# Editing a nanobody against an EthD domain protein

The target, an EthD domain-containing protein from Herpotrichiellaceae: MHTTFAFLVKQPHLSTQEFITYYETKHIPMINRLAGPENQPLVYKRRYTHRDDPAFVFVTASVDASGAPVSTTTGSHGDDGATAHGSKVEAHPGNIDFDVMTEIGFADKEGKARWLAALYQGENAKLVMEDEARFIWRERTRAVVVEEFVSFG

The starting binder, a 125-residue nanobody: QVQLQESGGGLVQAGGSLRLSCAASGRISDDFAIGWFRKAPGKEREFVAAIFLDVGVTYYADSVKGRFAFSRDNAKNTVYLQMNSLKPEDTAVYYCVAGNGFFFASPDEKDWKYWGQGTQVTVSS

This is the structural model for those sequences.
Amino acid sequence: MHTTFAFLVKQPHLSTQEFITYYETKHIPMINRLAGPENQPLVYKRRYTHRDDPAFVFVTASVDASGAPVSTTTGSHGDDGATAHGSKVEAHPGNIDFDVMTEIGFADKEGKARWLAALYQGENAKLVMEDEARFIWRERTRAVVVEEFVSFG
Amino acid sequence: QVQLQESGGGLVQAGGSLRLSCAASGRISDDFAIGWFRKAPGKEREFVAAIFLDVGVTYYADSVKGRFAFSRDNAKNTVYLQMNSLKPEDTAVYYCVAGNGFFFASPDEKDWKYWGQGTQVTVSS
Repeated sequence: MHTTFAFLVKQPHLSTQEFITYYETKHIPMINRLAGPENQPLVYKRRYTHRDDPAFVFVTASVDASGAPVSTTTGSHGDDGATAHGSKVEAHPGNIDFDVMTEIGFADKEGKARWLAALYQGENAKLVMEDEARFIWRERTRAVVVEEFVSFG
Repeated sequence: QVQLQESGGGLVQAGGSLRLSCAASGRISDDFAIGWFRKAPGKEREFVAAIFLDVGVTYYADSVKGRFAFSRDNAKNTVYLQMNSLKPEDTAVYYCVAGNGFFFASPDEKDWKYWGQGTQVTVSS
């Protein structure tokens, strides 16, 4: 199994839902068409972090090293009612800095090579790069080939 | 981080050949692409070619396809660009570039994080 993970960052002006909708309903179908049925990956999964959603950032943004809430108020009980302005929303070291983790798996390196060759032949590379630019902040994209270990399947 | 060092530029007659080298120092993983941009006098930088280090897949701009070819030194973190059938319009400063390998035959300069200092190629008629 030859597996690559890509860590994509959405264009800043998109909501998380707009990003997901475009990737799932426009970009993925286009990639599959351009690659062709013989060159499909064995695994092609997207896992979205929802990092713009406050309900999903509770682990990294809300507590100090002791597990206590990080204070965002201005002091005593005389809060001025502007609860958002004192928020500690700035990144901690190790903040989630991507909007989706895309897993792409092939039987071997040659399967990946065929998939990439199909995406880059003729006018396909231009179509892919133009479409990515509509929703991905490409210069912040990172990818890694991984070694996988599995317990109980 | 990655540092890139180009070499192999020079002066050559039209129809001649040159081989550019790009040596990478620092950490290079299989998830990188290496590529070339060029800057001709009075023109914007343009994409020339890229290779995905993981699988060896190459991509060439139409203006150089069939004339330029990548190769690698198995013993080094070095890629080569063999440039054959050179034309006066190939005259430019050539920059080695590196970036994320997965989306990376990009004509957009911003997609390439690491840049060499450039090597001059001059093709006389």

The site spans a helical face of the target, including K112, A113, L116 and Y120, a charged patch at R138 and E139, and a strand running through A143 and V144. The nanobody approaches it with all three CDR loops. Numbering is sequential along each chain, with no antibody scheme applied.

Every structure and effect described here is computed rather than measured. Each step edits the parent sequence, meaning the best design so far, and is compared with it.

Step 1. V57P changes a CDR2 valine that rests on the target's A113 and L116. The edited binder is predicted to bind far more loosely, and the edit is dropped. No reliable pose emerges, so there are no new contacts to inspect. Proline lacks a backbone NH and restricts the chain, which may distort this part of CDR2.

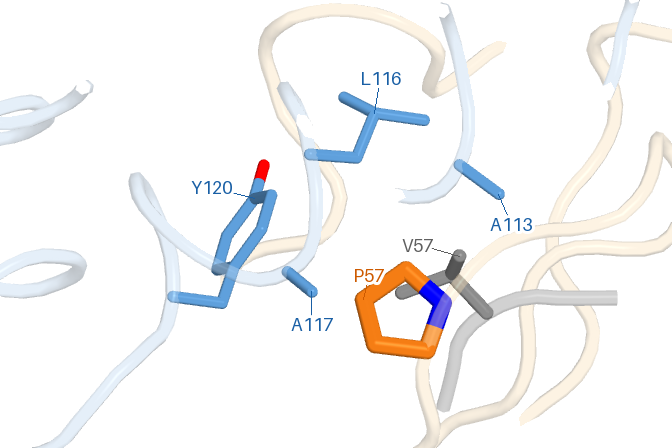
V57P beside the target's A113, L116, A117 and Y120, with the old side chain in gray, the new one in orange and target residues in blue. Each close-up shows one of several predicted models, with close polar atoms joined by dashes; some don't hold up in repeat predictions, and the text doesn't count them.

Step 2. F104D replaces a CDR3 phenylalanine whose backbone hydrogen-bonds to the target's Y120. The prediction is a less potent binder, so the parent sequence stays. The aspartate forms a salt bridge with the target's R138, but the bond to Y120 goes. The new charge pair apparently cannot make up for losing that bond and a large nonpolar side chain.

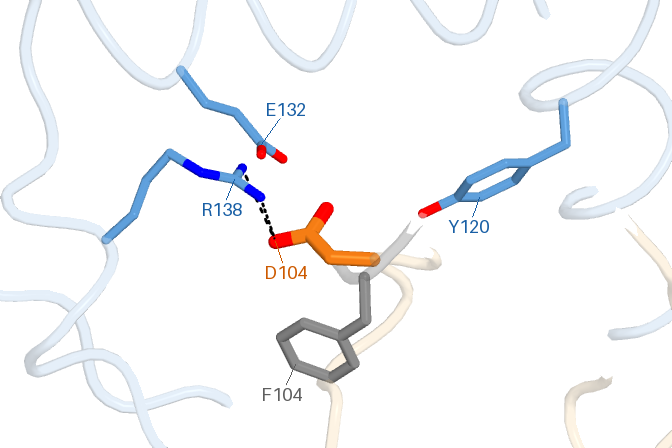
F104D with the target's Y120, E132 and R138.

Step 3. A105D alters the next CDR3 residue, which lies against the target's Y120 and hydrogen-bonds to it through the backbone. With this edit, the complex is expected to be much less stable, and alanine stays. The binder has no dependable placement. Pressing a carboxylate against an aromatic ring probably costs it water without offering a partner in return.

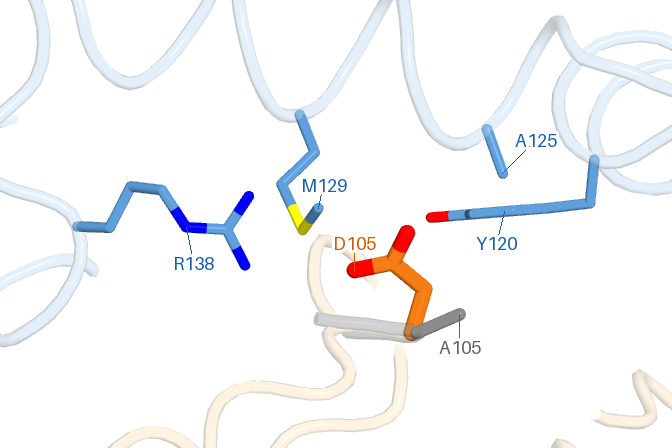
A105D with the target's Y120, A125, M129 and R138.

Step 4. F103S removes a CDR3 ring that leans on the target's E132 and T141. Predicted binding is tighter, and the edit joins the parent sequence. The serine makes no lasting contact with the target, so the benefit may come from taking away a bulky group poorly suited to those polar neighbors.

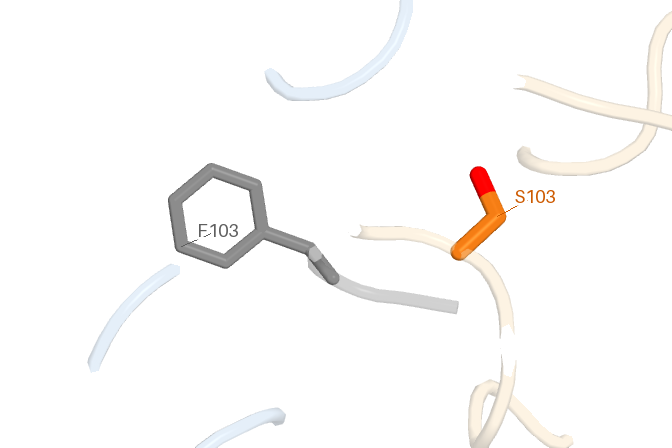
F103S, with the old binder laid onto the new pose and no target residue close enough to draw.

Step 5. F102A trims a CDR3 phenylalanine that sits on the target's A143. The result is predicted to be far less potent and is set aside. The alanine only grazes A143, while the binder's F52 and A105 gain contacts with the target's Y120, and its P107 with M129. Lost packing on the strand may contribute, though the contacts hardly explain so large a drop.

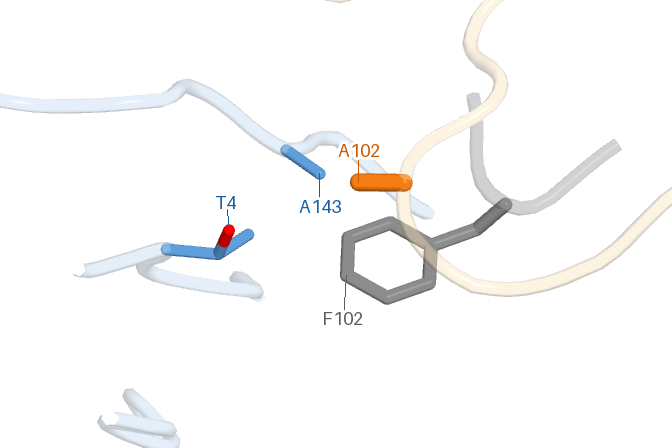
F102A near the target's T4 and A143, with the old binder laid onto the new pose.

Step 6. D31S/F102A/A105I combines three edits. Beforehand, D31 in CDR1 touches the target's A143 and V144 and hydrogen-bonds to the V145 backbone, F102 sits on A143, and A105 on Y120. The modelled complex is much more stable, and all three carry forward. S31 keeps the V144 and V145 contacts, the A102 backbone bonds to the target's K112, and I105 both packs against Y120 and makes a backbone hydrogen bond to it. Smaller residues may let the binder settle near the strand while isoleucine covers the tyrosine. No one edit can take the credit, but since F102A alone fared badly, its effect evidently depends on its company.

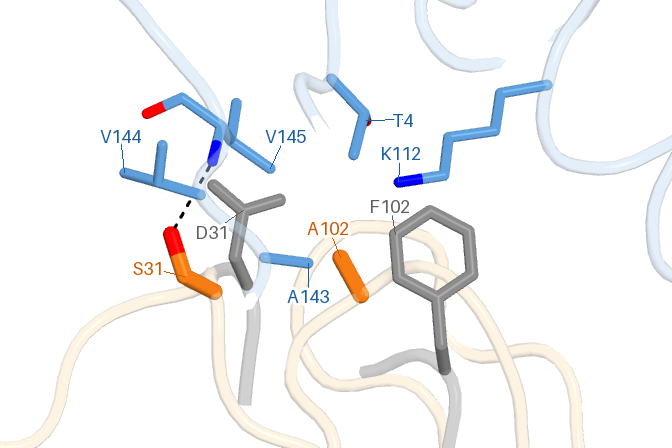
F102A and D31S with the target's T4, K112, A143, V144 and V145, the old binder laid onto the new pose.

Step 7. G101S adds a side chain to a CDR3 glycine that only brushes the target's A143. The binder is predicted to hold on more tightly, and this becomes the parent sequence. The serine is just as peripheral, but its neighbors engage the strand. The binder's A102 gains a backbone-to-backbone hydrogen bond with A143 and packs on V144, while its F104 leaves the target's E132 and meets A143. Serine is less flexible than glycine and may steady the loop in this shape.

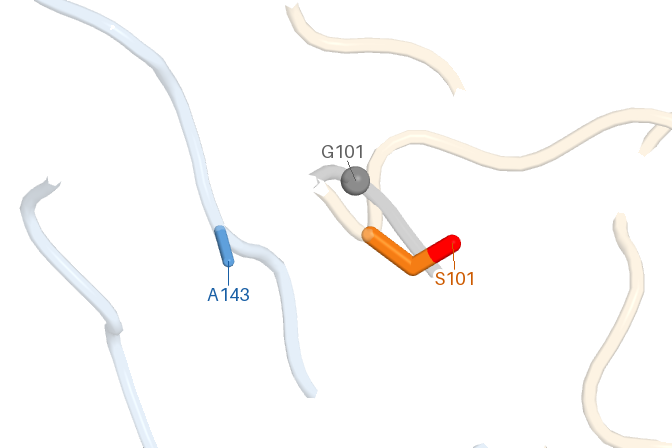
G101S beside the target's A143.

Step 8. S31R/N100F/D111R edits three polar residues. S31 holds the target's V144 and V145, N100 in CDR3 pairs its backbone with A143, and D111, also in CDR3, forms a salt bridge with R138 and a hydrogen bond to the E139 backbone. Predicted potency falls steeply, and none is kept. The pose shifts: R31 merely touches V145, F100 has no consistent contact, and R111 sits near the like-charged R138. Repulsion is a plausible contributor, but the three effects cannot be separated.

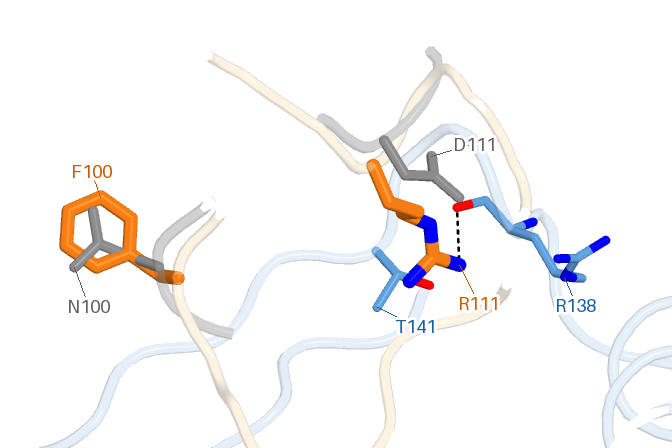
D111R and N100F with the target's R138 and T141, the old binder laid onto the new pose.

Step 9. V55I adds one carbon to a CDR2 valine nestled against the target's K109, K112 and A113. The complex is expected to be far less stable, so valine remains. The isoleucine trades K109 for L116, the binder's S31 loses V144 and V145, and its D54 loses a hydrogen bond to the target's H2. The fit seems snug enough that extra bulk displaces nearby contacts.

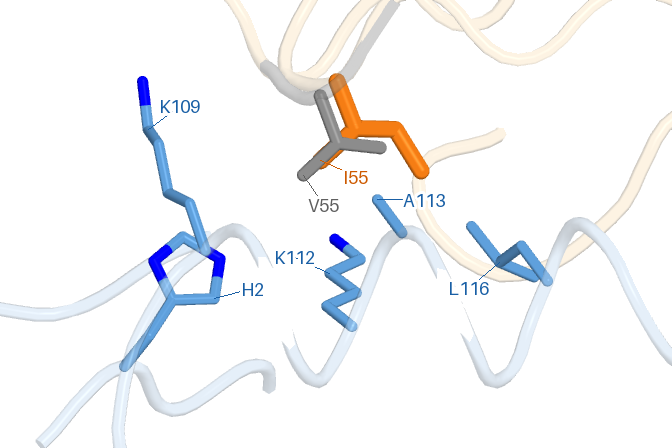
V55I with the target's H2, K109, K112, A113 and L116.

Step 10. F104L swaps the ring, now resting on the target's T141 and A143, for a branched side chain. Modelled binding is looser, and the parent sequence stands. Leucine lies against the target's E132 instead, and the binder's A102 loses its backbone bond to A143 and its packing on V144. Being nonpolar appears insufficient here without the right reach or shape.

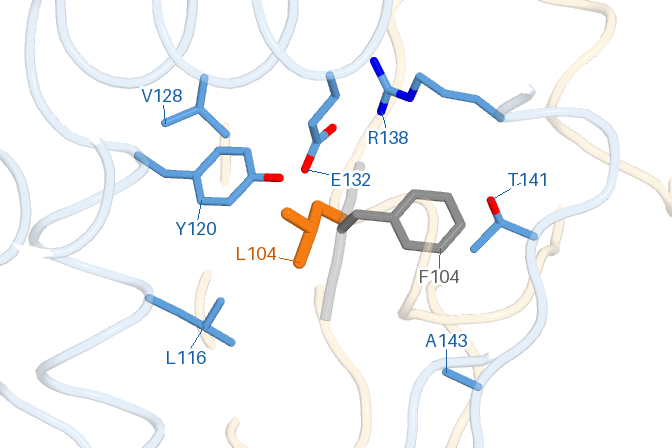
F104L with the target's L116, Y120, E132, R138, T141 and A143.

Step 11. F104M offers a long, flexible replacement for the same ring on the target's T141 and A143. Predicted potency is about the same, and phenylalanine is retained. Methionine keeps T141 and also touches the target's E132 and R138. Its length may let it fill the space well enough, suggesting that an aromatic ring is not essential.

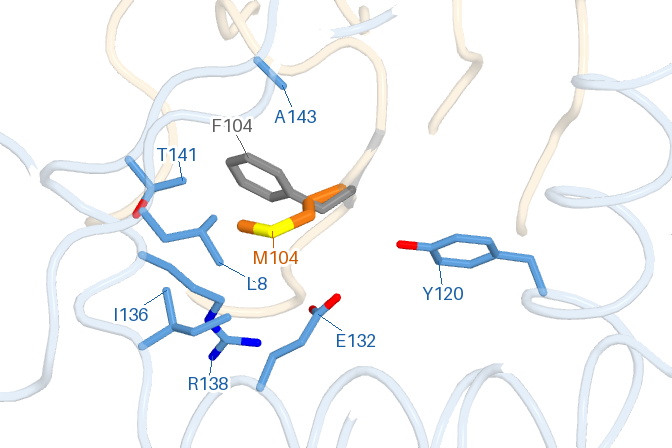
F104M with the target's E132, I136, R138, T141 and A143.

Step 12. S31L changes the serine that packs on the target's V144 and hydrogen-bonds to the V145 backbone. The computed complex is much less stable, and the edit is discarded. Leucine finds no regular contact, and next door the binder's D30 loses its salt bridge to the target's K109. An exposed backbone edge probably suits a short polar group better than a bulky hydrocarbon.

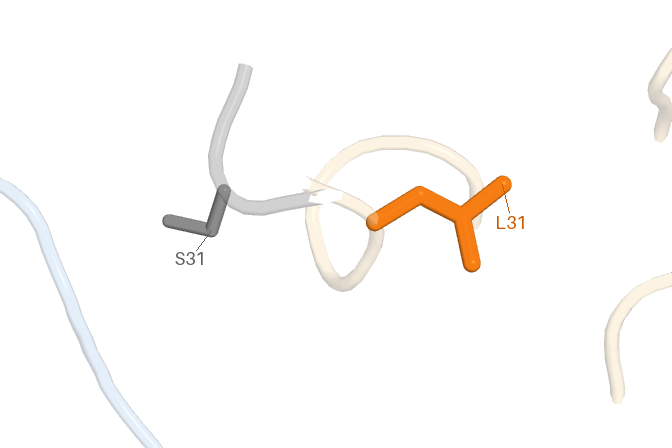
S31L, with the old binder laid onto the new pose and no target residue near enough to show.

Step 13. V57L lengthens the valine that now covers the target's A113, L116 and A117. Binding is predicted to be far looser, so the parent sequence is unchanged. Leucine keeps L116 and A117 but loses A113, and the binder's A102 lets go of the target's A143 and V144. This shallow helical surface may need valine's compact shape for the other loops to seat.

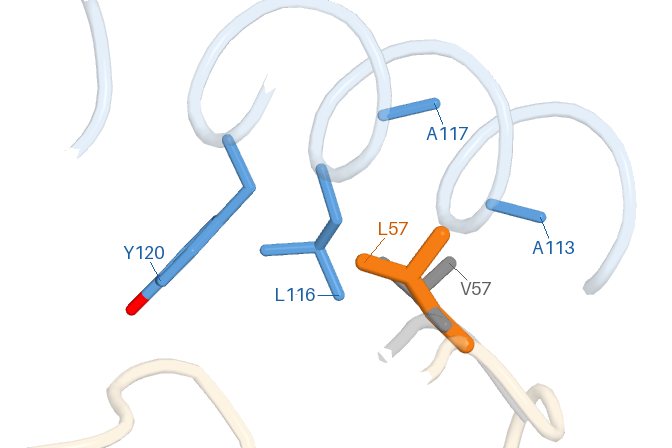
V57L with the target's A113, L116, A117 and Y120.

Step 14. S31R/F52Y/N100Y touches all three loops. S31 starts on the target's V144 and V145, F52 in CDR2 on L116 and Y120, and N100 paired with the A143 backbone. The prediction is a far less potent binder, and all three are dropped. Y52 keeps its packing and adds a hydrogen bond to Y120, but R31 loses contact, and Y100 packs on A143 without the backbone pairing. The binder's A102 also loses its bonds to K112 and A143. Crowding along the strand is a likely cause, and F52Y cannot be judged separately.

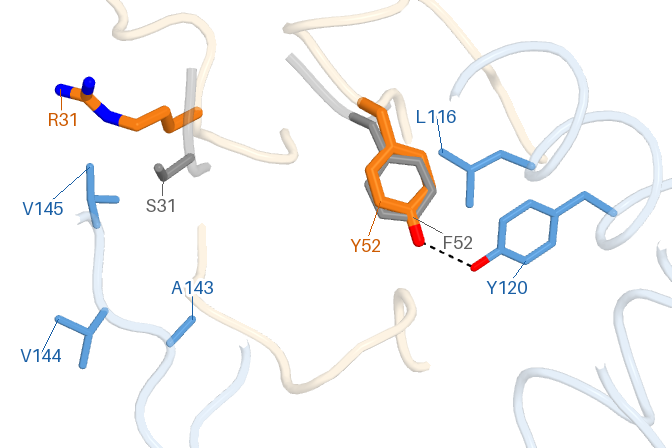
F52Y and S31R with the target's L116, Y120, A143, V144 and V145.

Step 15. V55R puts a long, positive side chain in place of the valine against the target's K109, K112 and A113. The complex is expected to be much less stable, and the edit is not kept. No trustworthy pose is found. Arginine probably overfills a spot that seemed tight even for isoleucine, and it brings its charge toward two lysines.

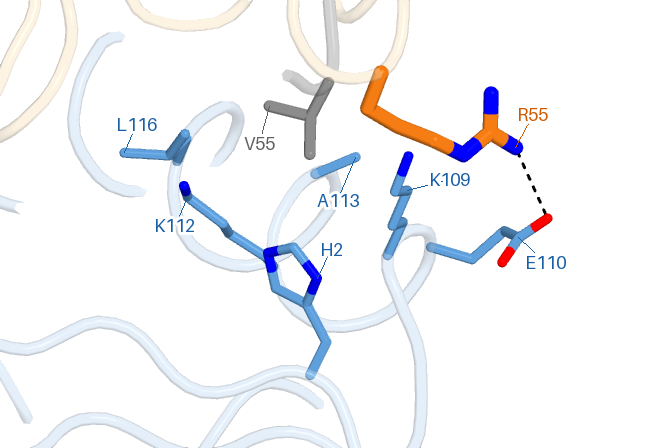
V55R with the target's H2, K109, E110, K112, A113 and L116.

Step 16. D111N neutralizes the aspartate that forms a salt bridge with the target's R138 and bonds to the E139 backbone. Predicted binding is far looser, so aspartate stays. Asparagine preserves the E139 bond and still touches R138, but the salt bridge is gone, as is the hold of the binder's A102 on A143 and V144. With shape nearly unchanged, the negative charge is probably what matters.

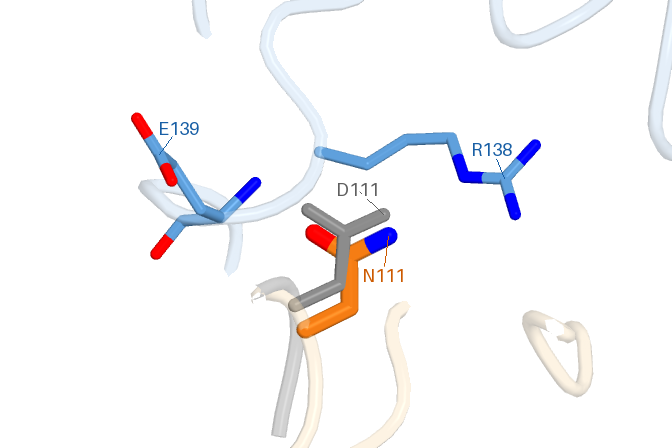
D111N with the target's R138 and E139.

Step 17. F104T places a short, polar residue where the ring meets the target's T141 and A143. The binder is predicted to be less potent, and phenylalanine remains. Like leucine, threonine settles against the target's E132, and the binder's A102 comes away from the strand. It seems too short to support this part of CDR3.

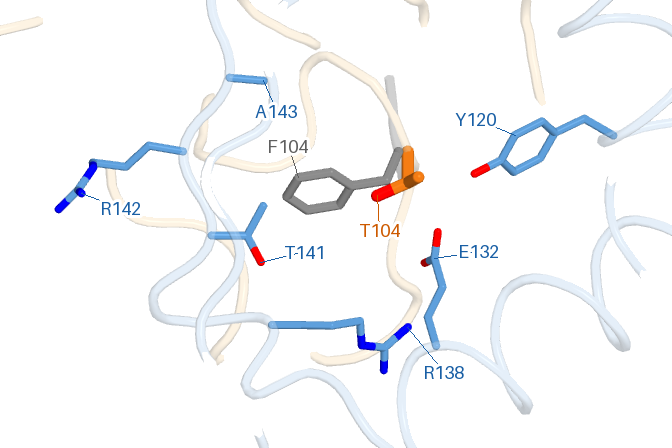
F104T with the target's Y120, E132, R138, T141, R142 and A143.

The best design comes from step 7 and carries D31S/G101S/F102A/F103S/A105I. It has a confidently modelled interface and is predicted to bind far better than the start.

Its sequence: QVQLQESGGGLVQAGGSLRLSCAASGRISDSFAIGWFRKAPGKEREFVAAIFLDVGVTYYADSVKGRFAFSRDNAKNTVYLQMNSLKPEDTAVYYCVAGNSASFISPDEKDWKYWGQGTQVTVSS

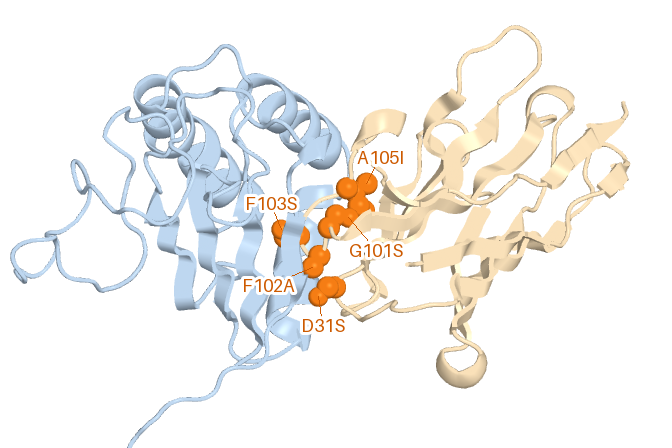
The whole final complex, with the target in pale blue, the binder in pale orange and side chains that differ from the start as orange spheres.

What does this target want from a binder? On its helical face, the predictions favor compact valines at binder positions 55 and 57, with larger residues and proline at 57 faring badly. The binder's F52, Y59 and I105 surround the target's Y120, and aspartate at 105 is best avoided.

Along the target's A143 to V145 strand, they favor close backbone contact, made by the binder's S31, N100 and A102, with serines at 101 and 103. Alanine at 102 is favored only alongside the edits at 31 and 105. Position 104 prefers a large nonpolar residue with reach, phenylalanine or methionine. Designs with bulky residues at 31, alone or together with 100, are disfavored.

Finally, the modelled interface meets the target's positive charges with aspartates: the binder's D30 with K109, D54 with K112, D62 with K126, and D108 and D111 with R138. Only D111 is tested directly, and the predictions strongly favor keeping its charge.